The binder in this series, a nanobody, covered a mixed surface on L-methionine sulfoximine/L-methionine sulfone acetyltransferase. The site took in the face of a largely polar helix, a loop with proline and phenylalanine set among charged residues, and neighboring strands bearing both polar and nonpolar side chains.

Target sequence: MSYEIRDALHTDVPGILDIYNDAVLNTTAIWNETPVDLDNRQAWFEARAQQGYPILVAVDETGVLGYASFGDWRPFEGFRLTVEHSVYVRSDQRGKGLGPVLMAALVERARGCGKHVMVAAIERGNAASVRLHERLGFVVTGQMPQVGVKFGRWLDLTFMQLVLNPGAEPT

Starting nanobody: QLQLVESGGGLVQAGGSMRLSCAASGFRSEGPMGWHRQAPGKQRELVAKIAGGKTKYDDSVKGRFTISRDNTKNTVYLQMNSLKVEDTAVYYCAAYHESFLGDAVYWGQGTQVTVSS

The two are predicted to dock like this:
């Protein structure tokens, strides 16, 4: 079965919503515990578009298999060249190589948007995600034990970053 | 300096109109923003939100209030028409930031709106 990587369309938002809410309810990839509605993800989709930030989807005949996006790391002018990103894969599609493909494409899009740094924030127990990011050139830049709570337990945070254009002057 | 600065509040007669402005110094101009209000002894409640060209309103203000923004001036507005005494509150500008780990809200200092009968 083949799939396509492309920019998300408005019609992909229901599939994105399902993947997002699964992460909210069932994983430590998102540290909120309350799922959101369609209006929430529609507003998110429009906000990314207004900022000129891509949303990438992996799709086939069953719908959205996964998606990747980035947004501002901090909403302040001094951080305008730094983004944070996330990659989500539909639960029945995990372990099939979609994460790396989506991430590699997203890194190139961030470079094309003129961004300088991508930041990943990864729950420390997610060794697979840490290894994936290391293979793409991200380096660990911070460890913050017990800064989050989900499922009644403390969560540790690992920060990793990639400098997209080493040596470039800020614009 | 990072600031959300509200202006335009004051005293107005019931049935009147008022326009609030919020200048968002230091914040990026594309981000989602909104207005909340807090009447004495009540919890702060959402009034209107604008994100990506989409607007959302509390039912109590639908058809009377309009949120808009000027991204080139990094300013959001709340046009309030057909004001009622029940609209009396401190109105707060909000800037929202979504992070994959959680959400944050940044608040202005507020501007008082008093609607007299």
């Amino acid at each position: 079965m083949s799939y396509e990587i492309r920019d998300a369309l408005h019609t992909d938002v229901p599939g994105i919503l399902d993947i997002y809410n699964d992460a909210v309810l069932n994983t430590t990839a998102i540290w909120n515990e309350t799922p959101v509605d369609l209006d929430n993800r529609q507003a998110w989709f429009e906000a990314r578009a207004q900022q000129g930030y891509p949303i990438l989807v992996a799709v086939d005949e069953t719908g959205v298999l996964g998606y990747a996006s980035f947004g501002d790391w901090r909403p302040f002018e001094g951080f305008r060249l730094t983004v944070e990103h996330s990659v989500y894969v539909r639960s029945d599609q995990r372990g099939k190589g979609l994460g790396p493909v989506l991430m590699a494409a997203l890194v190139e899009r961030a470079r094309g948007c003129g961004k300088h740094v991508m930041v990943a924030a990864i729950e420390r127990g997610n060794a697979a995600s840490v290894r994936l990011h290391e293979r793409l050139g991200f380096v660990v830049t911070g460890q913050m034990p017990q800064v989050g709570v989900k499922f009644g337990r403390w969560l540790d945070l690992t920060f990793m970053q990639l400098v997209l254009n080493p040596g470039a002057e800020p614009t | 300096q990072l600031q959300l600065v509200e202006s335009g509040g004051g005293l107005v007669q019931a049935g009147g109109s008022m326009r609030l402005s919020c200048a968002a110094s230091g914040f990026r101009s594309e981000g989602p923003m909104g207005w909340h209000r807090q009447a004495p002894g009540k919890q702060r409640e959402l009034v209107a939100k604008i994100a990506g060209g989409k607007t959302k309103y509390d039912d109590s203000v639908k058809g009377r209030f309009t949120i808009s923004r000027d991204n080139t001036k990094n300013t959001v507005y709340l046009q309030m028409n057909s004001l009622k005494v029940e609209d009396t509150a401190v109105y707060y500008c909000a800037a929202y930031h979504e992070s994959f780990l959680g959400d944050a809200v940044y608040w202005g200092q507020g501007t008082q709106v008093t609607v007299s009968s």

Residues are numbered sequentially along each chain, without an antibody numbering scheme. Every structure and outcome below reflects a computer prediction of the interface, and none was measured in the lab.

In the starting design, the nanobody's CDR1 and part of CDR3 met the target between D72 and R80, CDR2 lay by the helix carrying Q50, and the middle of CDR3 reached toward E84 and W31. Each round was made from, and compared with, the best design up to that point, called the parent.

## Round 1: Y106L

Y106, in the binder's CDR3, rested against P75 and F76 of the target loop. With leucine in its place, the design scored below the parent. The variant could not be placed reliably on the target, so its contacts were unknown. Leucine kept the hydrophobic character but perhaps lacked the flat face that suits proline and phenylalanine rings.

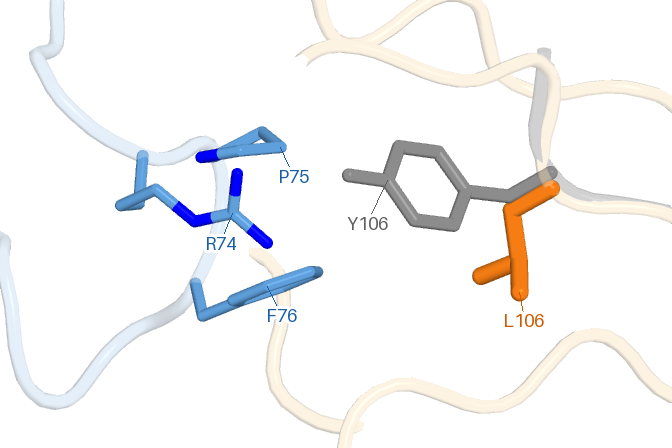
Y106L laid onto the parent's pose, with the old side chain in gray, the new one in orange and target residues R74, P75 and F76 in blue. The close-ups each come from a single predicted structure, whose polar contacts are dashed; the text counts only contacts that most of the models share.

## Round 2: R28S

R28 in CDR1 formed a salt bridge with target D72, a hydrogen bond to Y53 and a backbone hydrogen bond with P75. It also lay against F76 and R80, near the positive charge of K115. R28S scored below the parent and yielded no dependable binding geometry. Serine was probably too short to span these partners, and it had no charge to offer D72.

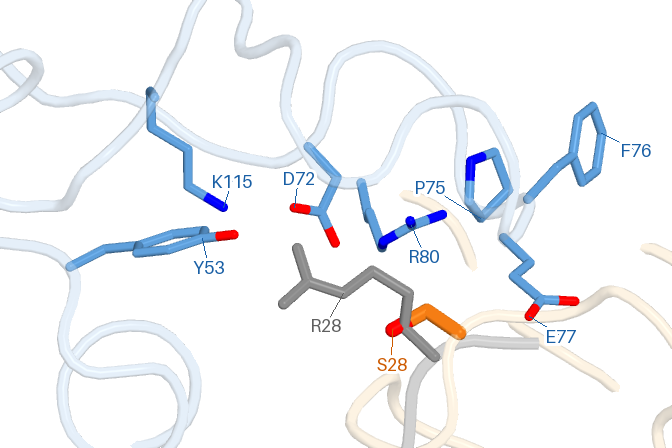
R28S with target residues Y53, D72, P75, F76, E77, R80 and K115.

## Round 3: S99Y

The small hydroxyl side chain of S99 in CDR3 was hydrogen-bonded to target E84. The tyrosine variant scored below the parent, and its position on the target was uncertain. Although tyrosine also has a hydroxyl, it holds it at the end of a large ring that may not have fitted here.

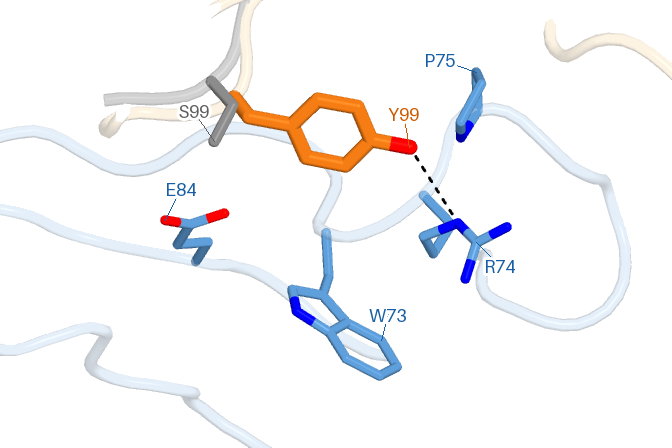
S99Y with target residues W73, R74, P75 and E84.

## Round 4: Y106G

This mutation removed the binder side chain that lay against target P75 and F76. The result scored far below the parent, with no trustworthy model of the complex. The drop was larger than with leucine, plausibly because glycine left no side chain to cover the target loop and also made CDR3 more flexible.

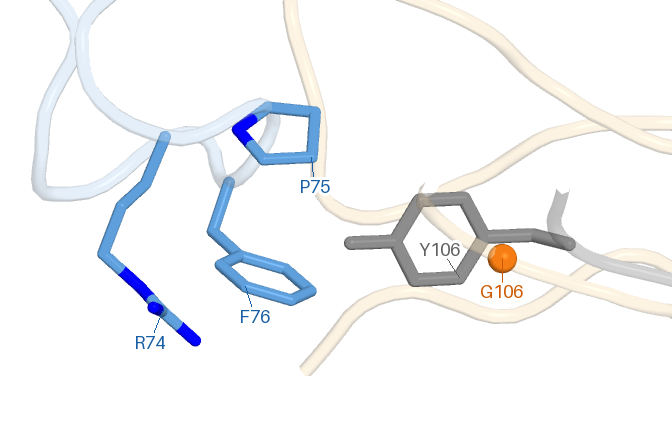
Y106G beside target residues R74, P75 and F76.

## Round 5: H97E

H97 in CDR3 made a hydrogen bond to the backbone of target W73 and leaned on R74 and P75. Glutamate here scored below the parent, and the prediction did not settle on a clear arrangement. Losing the ring and its ability to donate a hydrogen bond may have mattered, as may bringing a negative charge near target D72 and E84.

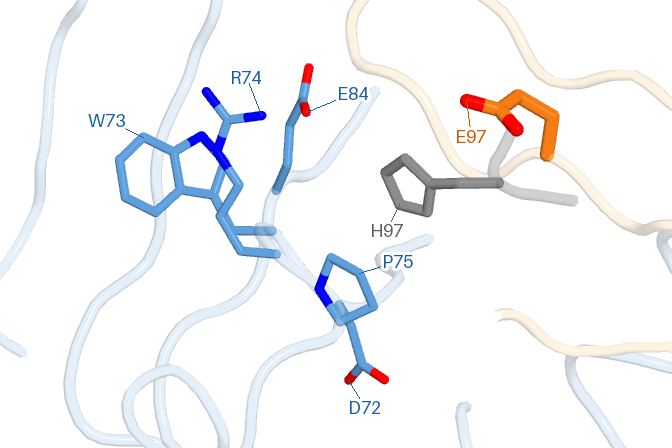
H97E with target residues D72, W73, R74, P75 and E84.

## Round 6: F27Y+S99K

In the parent, F27 of CDR1 touched target F76, while S99 of CDR3 bonded to target E84. The double mutant scored below the parent and gave no reliable contacts. Lysine might have paired with E84, but nothing showed that it did. Its length, the added hydroxyl at position 27, or both could have been responsible.

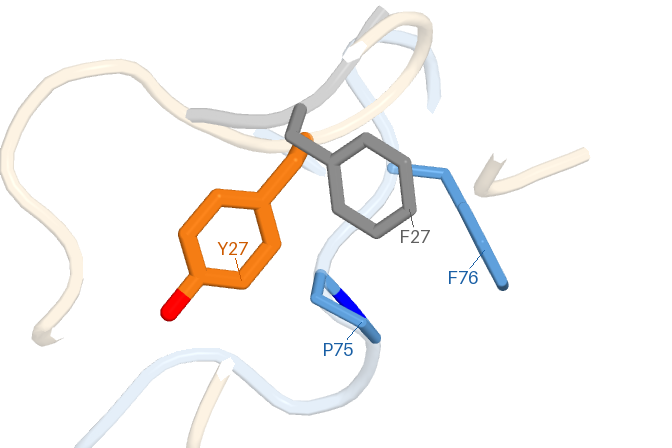
F27Y beside target residues P75 and F76.

## Round 7: Y106A

Alanine put a methyl group in place of the binder ring that met target P75 and F76. This design scored below the parent, and its placement was unresolved. Together with leucine and glycine, it suggested that this patch favored a broad aromatic side chain. The starting design remained the parent.

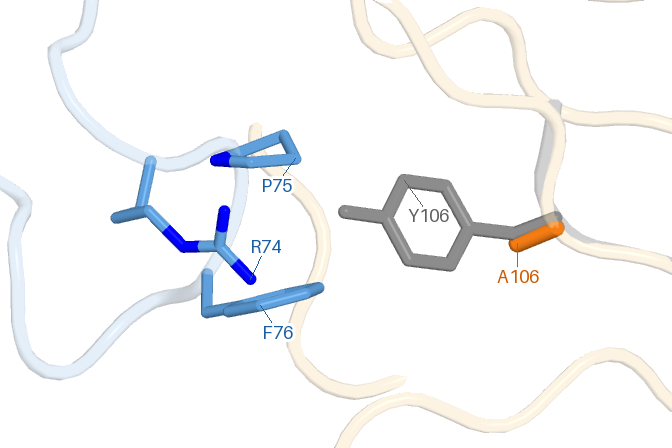
Y106A laid onto the parent's pose, with target residues R74, P75 and F76.

## Round 8: E30F+F100E

E30 in CDR1 only grazed target Q50 and Q51, and F100 in CDR3 sat against target E84 and A121. Exchanging the two residue types gave a design that scored above the parent, and both mutations were carried forward.

F30 now lay against Q50, while E100 formed hydrogen bonds to target S86 and Y88. Binder R28 also gained contact with target E77. The ring probably covered the helix better, and the hydroxyls of S86 and Y88 were natural partners for a carboxylate, although E100 came close to the like charge of E84. Neither mutation was tried alone, so the gain belonged to the pair.

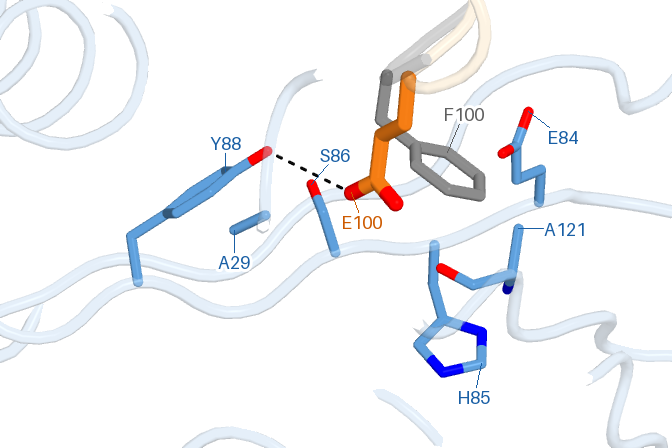
F100E with target residues A29, E84, H85, S86, Y88 and A121.

## Round 9: G26R+Y106W

G26 in CDR1 shared a backbone hydrogen bond with target E77, and binder Y106 still covered P75 and F76. Together the mutations scored far below the parent, leaving no credible pose to inspect. Arginine may have disturbed a backbone shape that glycine allowed, or tryptophan may have been too bulky for the tyrosine's place. The round could not separate these explanations.

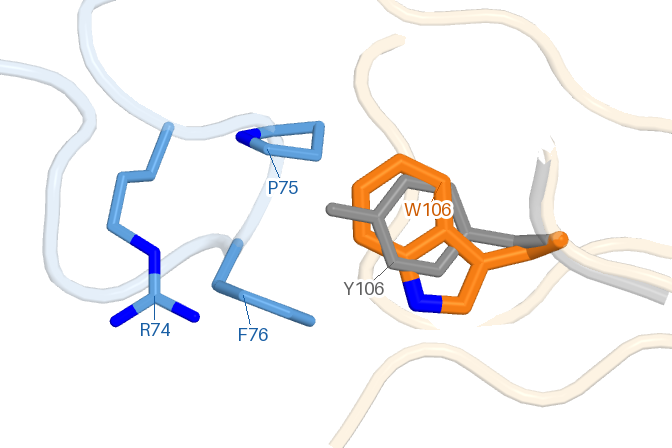
Y106W beside target residues R74, P75 and F76.

## Round 10: G52E

G52 in CDR2 made only light contact with E46, A47 and Q50 on the target helix. G52E scored far below the parent, and the complex could not be modelled with confidence. A glycine so near a helix may leave little room for a side chain, and an acidic one could also have been repelled by E46.

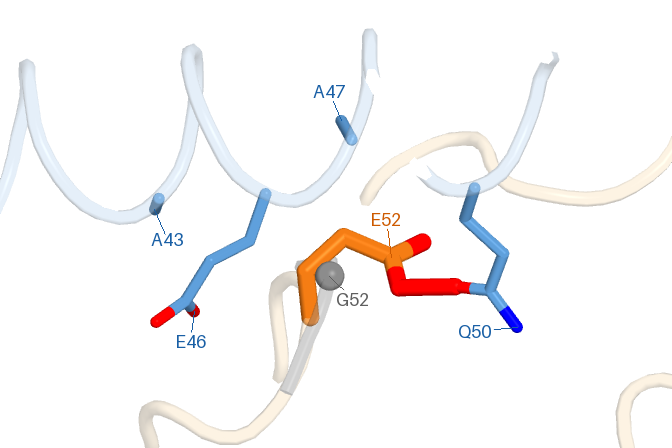
G52E with target residues A43, E46, A47 and Q50.

## Round 11: F27M

The ring of binder F27 lay against target F76. Methionine at this position scored below the parent. M27 contacted P75 instead, binder R28 lost its contact with E77, and binder E100 picked up contacts with E84 and H85. The flexible chain seemed a poorer partner for F76 than another aromatic ring.

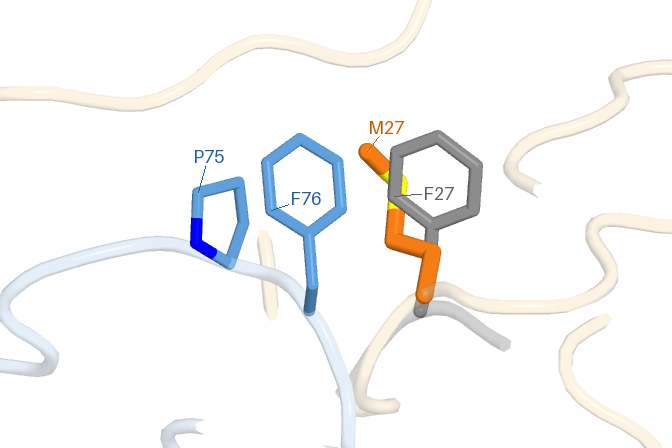
F27M next to target residues P75 and F76.

## Round 12: F30D

Binder F30 rested on target Q50, and replacing it with aspartate produced a design that scored below the parent. D30 touched and hydrogen-bonded to Q51 but sat near the negative charge of target D72. Elsewhere, binder F27 lost contact with F76, R28 with E77 and S99 with E84, while E100 gained contacts with target E84 and H85. Charge repulsion and the missing ring probably outweighed the new hydrogen bond.

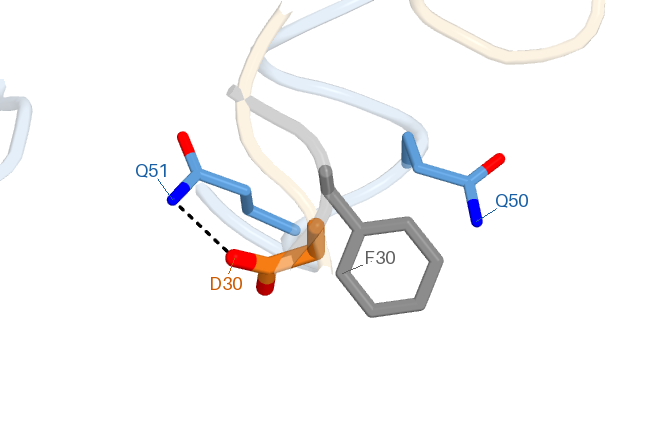
F30D with target residues Q50 and Q51.

## Round 13: R28K

Binder R28 bonded to target Y53, D72 and the P75 backbone, and lay along P75, F76, E77 and R80. Lysine, which carries the same charge, scored below the parent. K28 kept the salt bridge and hydrogen bonds but lost the close fit against P75, F76 and E77, while binder E100 gained contact with E84. Taken with R28S, this implied that arginine's length and flat end mattered beyond its charge.

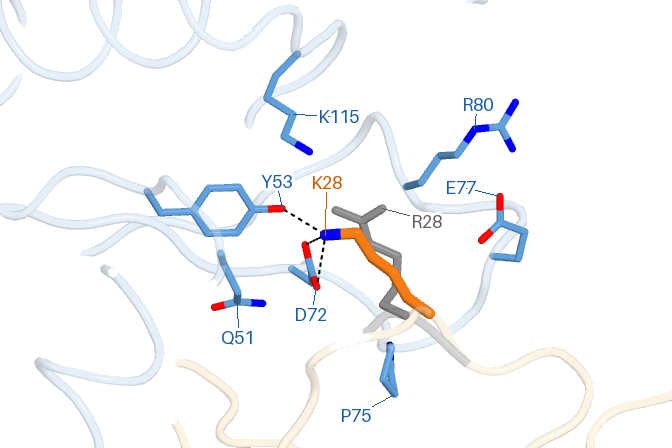
R28K with target residues Q51, Y53, D72, P75, E77, R80 and K115.

## Round 14: K54H

K54 in CDR2 made a hydrogen bond to target Q42 and lay across Q42 and A43. The histidine variant scored far above the parent and took its place.

H54 bonded to target D39 instead, kept the contacts with Q42 and A43, and extended them to E46. Binder A51 settled against A43, and binder E100 touched E84. The compact polar ring likely let CDR2 sit more snugly along the helix.

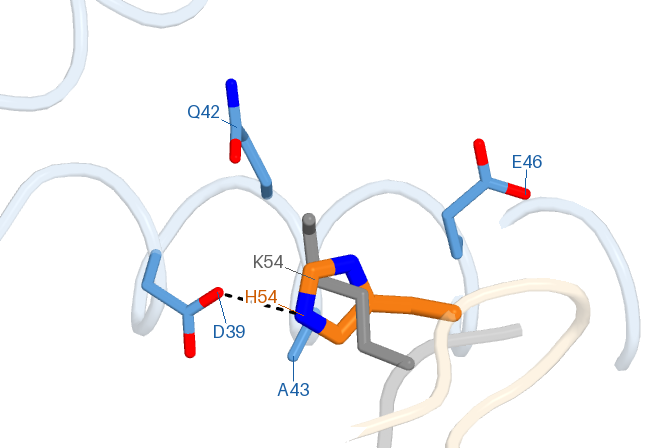
K54H with target residues D39, Q42, A43 and E46.

## Round 15: A51D

A51 in CDR2 made a small nonpolar contact with target A43. With aspartate there, the design scored far below the parent. D51 still touched A43, but binder H54 lost contact with E46 and binder E100 lost its hydrogen bond to Y88. A new backbone hydrogen bond between binder L101 and target W31 did not compensate. Pressing a charge against alanine was probably costly and may have shifted CDR2.

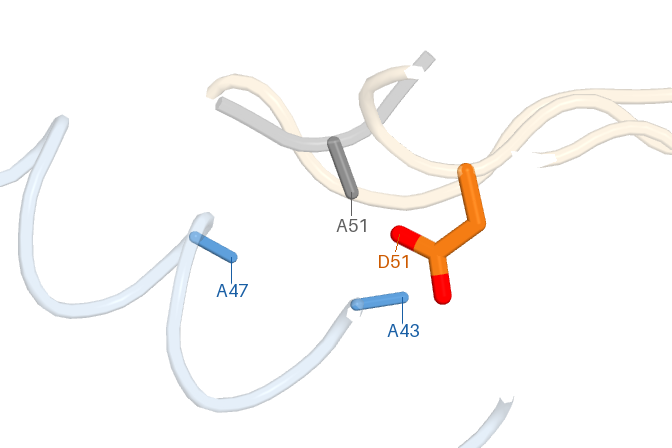
A51D beside target residues A43 and A47.

## Round 16: S29N

S29 in CDR1 had no consistent contact with the target. S29N scored below the parent, and asparagine found no lasting partner either. The binder lost the G26 bond to E77, the F27 contact with F76 and the E100 bond to Y88. It gained a salt bridge from K56 to target D37 and a backbone bond from L101 to target W31. Direct contacts did not explain the result, though a change in the shape of CDR1 could have.

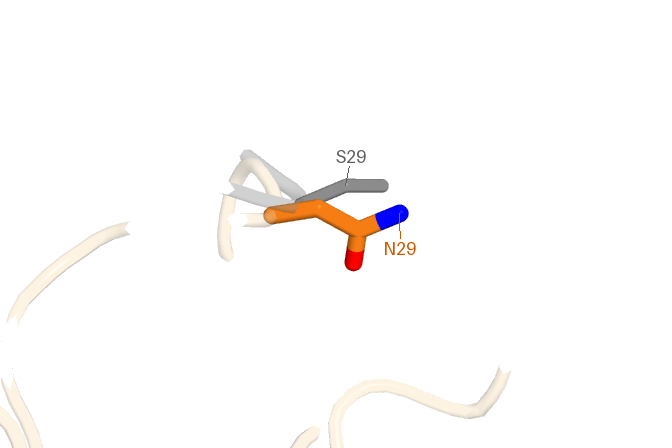
S29N, with no target residue close enough to be drawn.

## Round 17: L101Q

L101 in CDR3 lay against target W31, A121 and L157. Glutamine scored above the parent and was kept. Q101 still touched W31 and L157, though no longer A121. Its neighbor E100 gained contact with target I30 and a backbone hydrogen bond with W31, and stopped pressing against E84. Binder S99 lost its bond to E84, and binder H97 lost a contact with D72. The benefit may have come from a small rearrangement of CDR3 that improved backbone pairing and eased the contact between two acidic side chains.

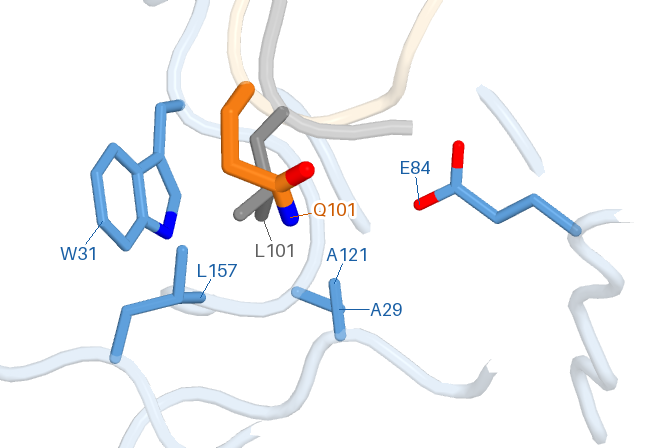
L101Q with target residues A29, W31, E84, A121 and L157.

## The best design and what the predictions favor

The best design carried E30F+K54H+F100E+L101Q. It scored far above the starting nanobody, and its interface was predicted with confidence.

Final nanobody: QLQLVESGGGLVQAGGSMRLSCAASGFRSFGPMGWHRQAPGKQRELVAKIAGGHTKYDDSVKGRFTISRDNTKNTVYLQMNSLKVEDTAVYYCAAYHESEQGDAVYWGQGTQVTVSS

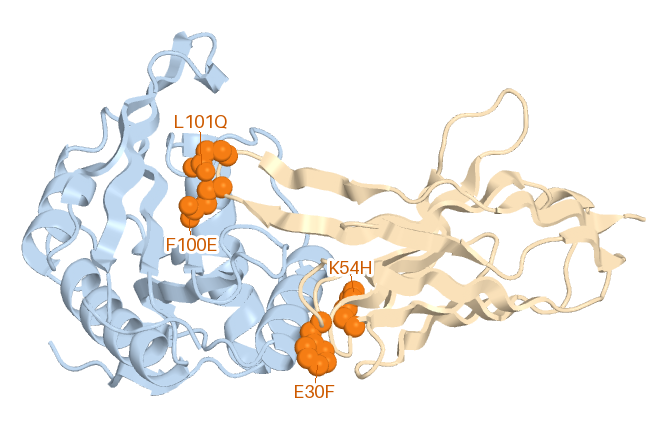
The whole final complex, with the target in pale blue, the binder in pale orange and the side chains that differ from the start as orange spheres.

Around the target's P75 and F76, the predictions favor aromatic cover from binder F27 and Y106, accompanied by framework L2. They also favor histidine at 97, bonded to the target backbone, and arginine at 28, which reached D72 and E77 in the final model and which lysine did not match.

Along the target helix, they favor histidine at binder position 54, small residues at 51 and 52, and phenylalanine over aspartate at 30. Salt bridges from binder K56 to target D39 and from binder E98 to target R41 completed this side, although neither binder position was varied. Toward the strands, they favor serine at 99 and glutamine at 101. Glutamate at 100 suited target S86 and Y88, but its benefit was seen only together with E30F.

The predictions argue against acidic residues at binder positions 30, 51, 52 and 97, smaller side chains at 106, a bulky one at 99, and the pair G26R+Y106W. They also favor keeping S29, where a mutation lowered the ranking even without steady contact with the target.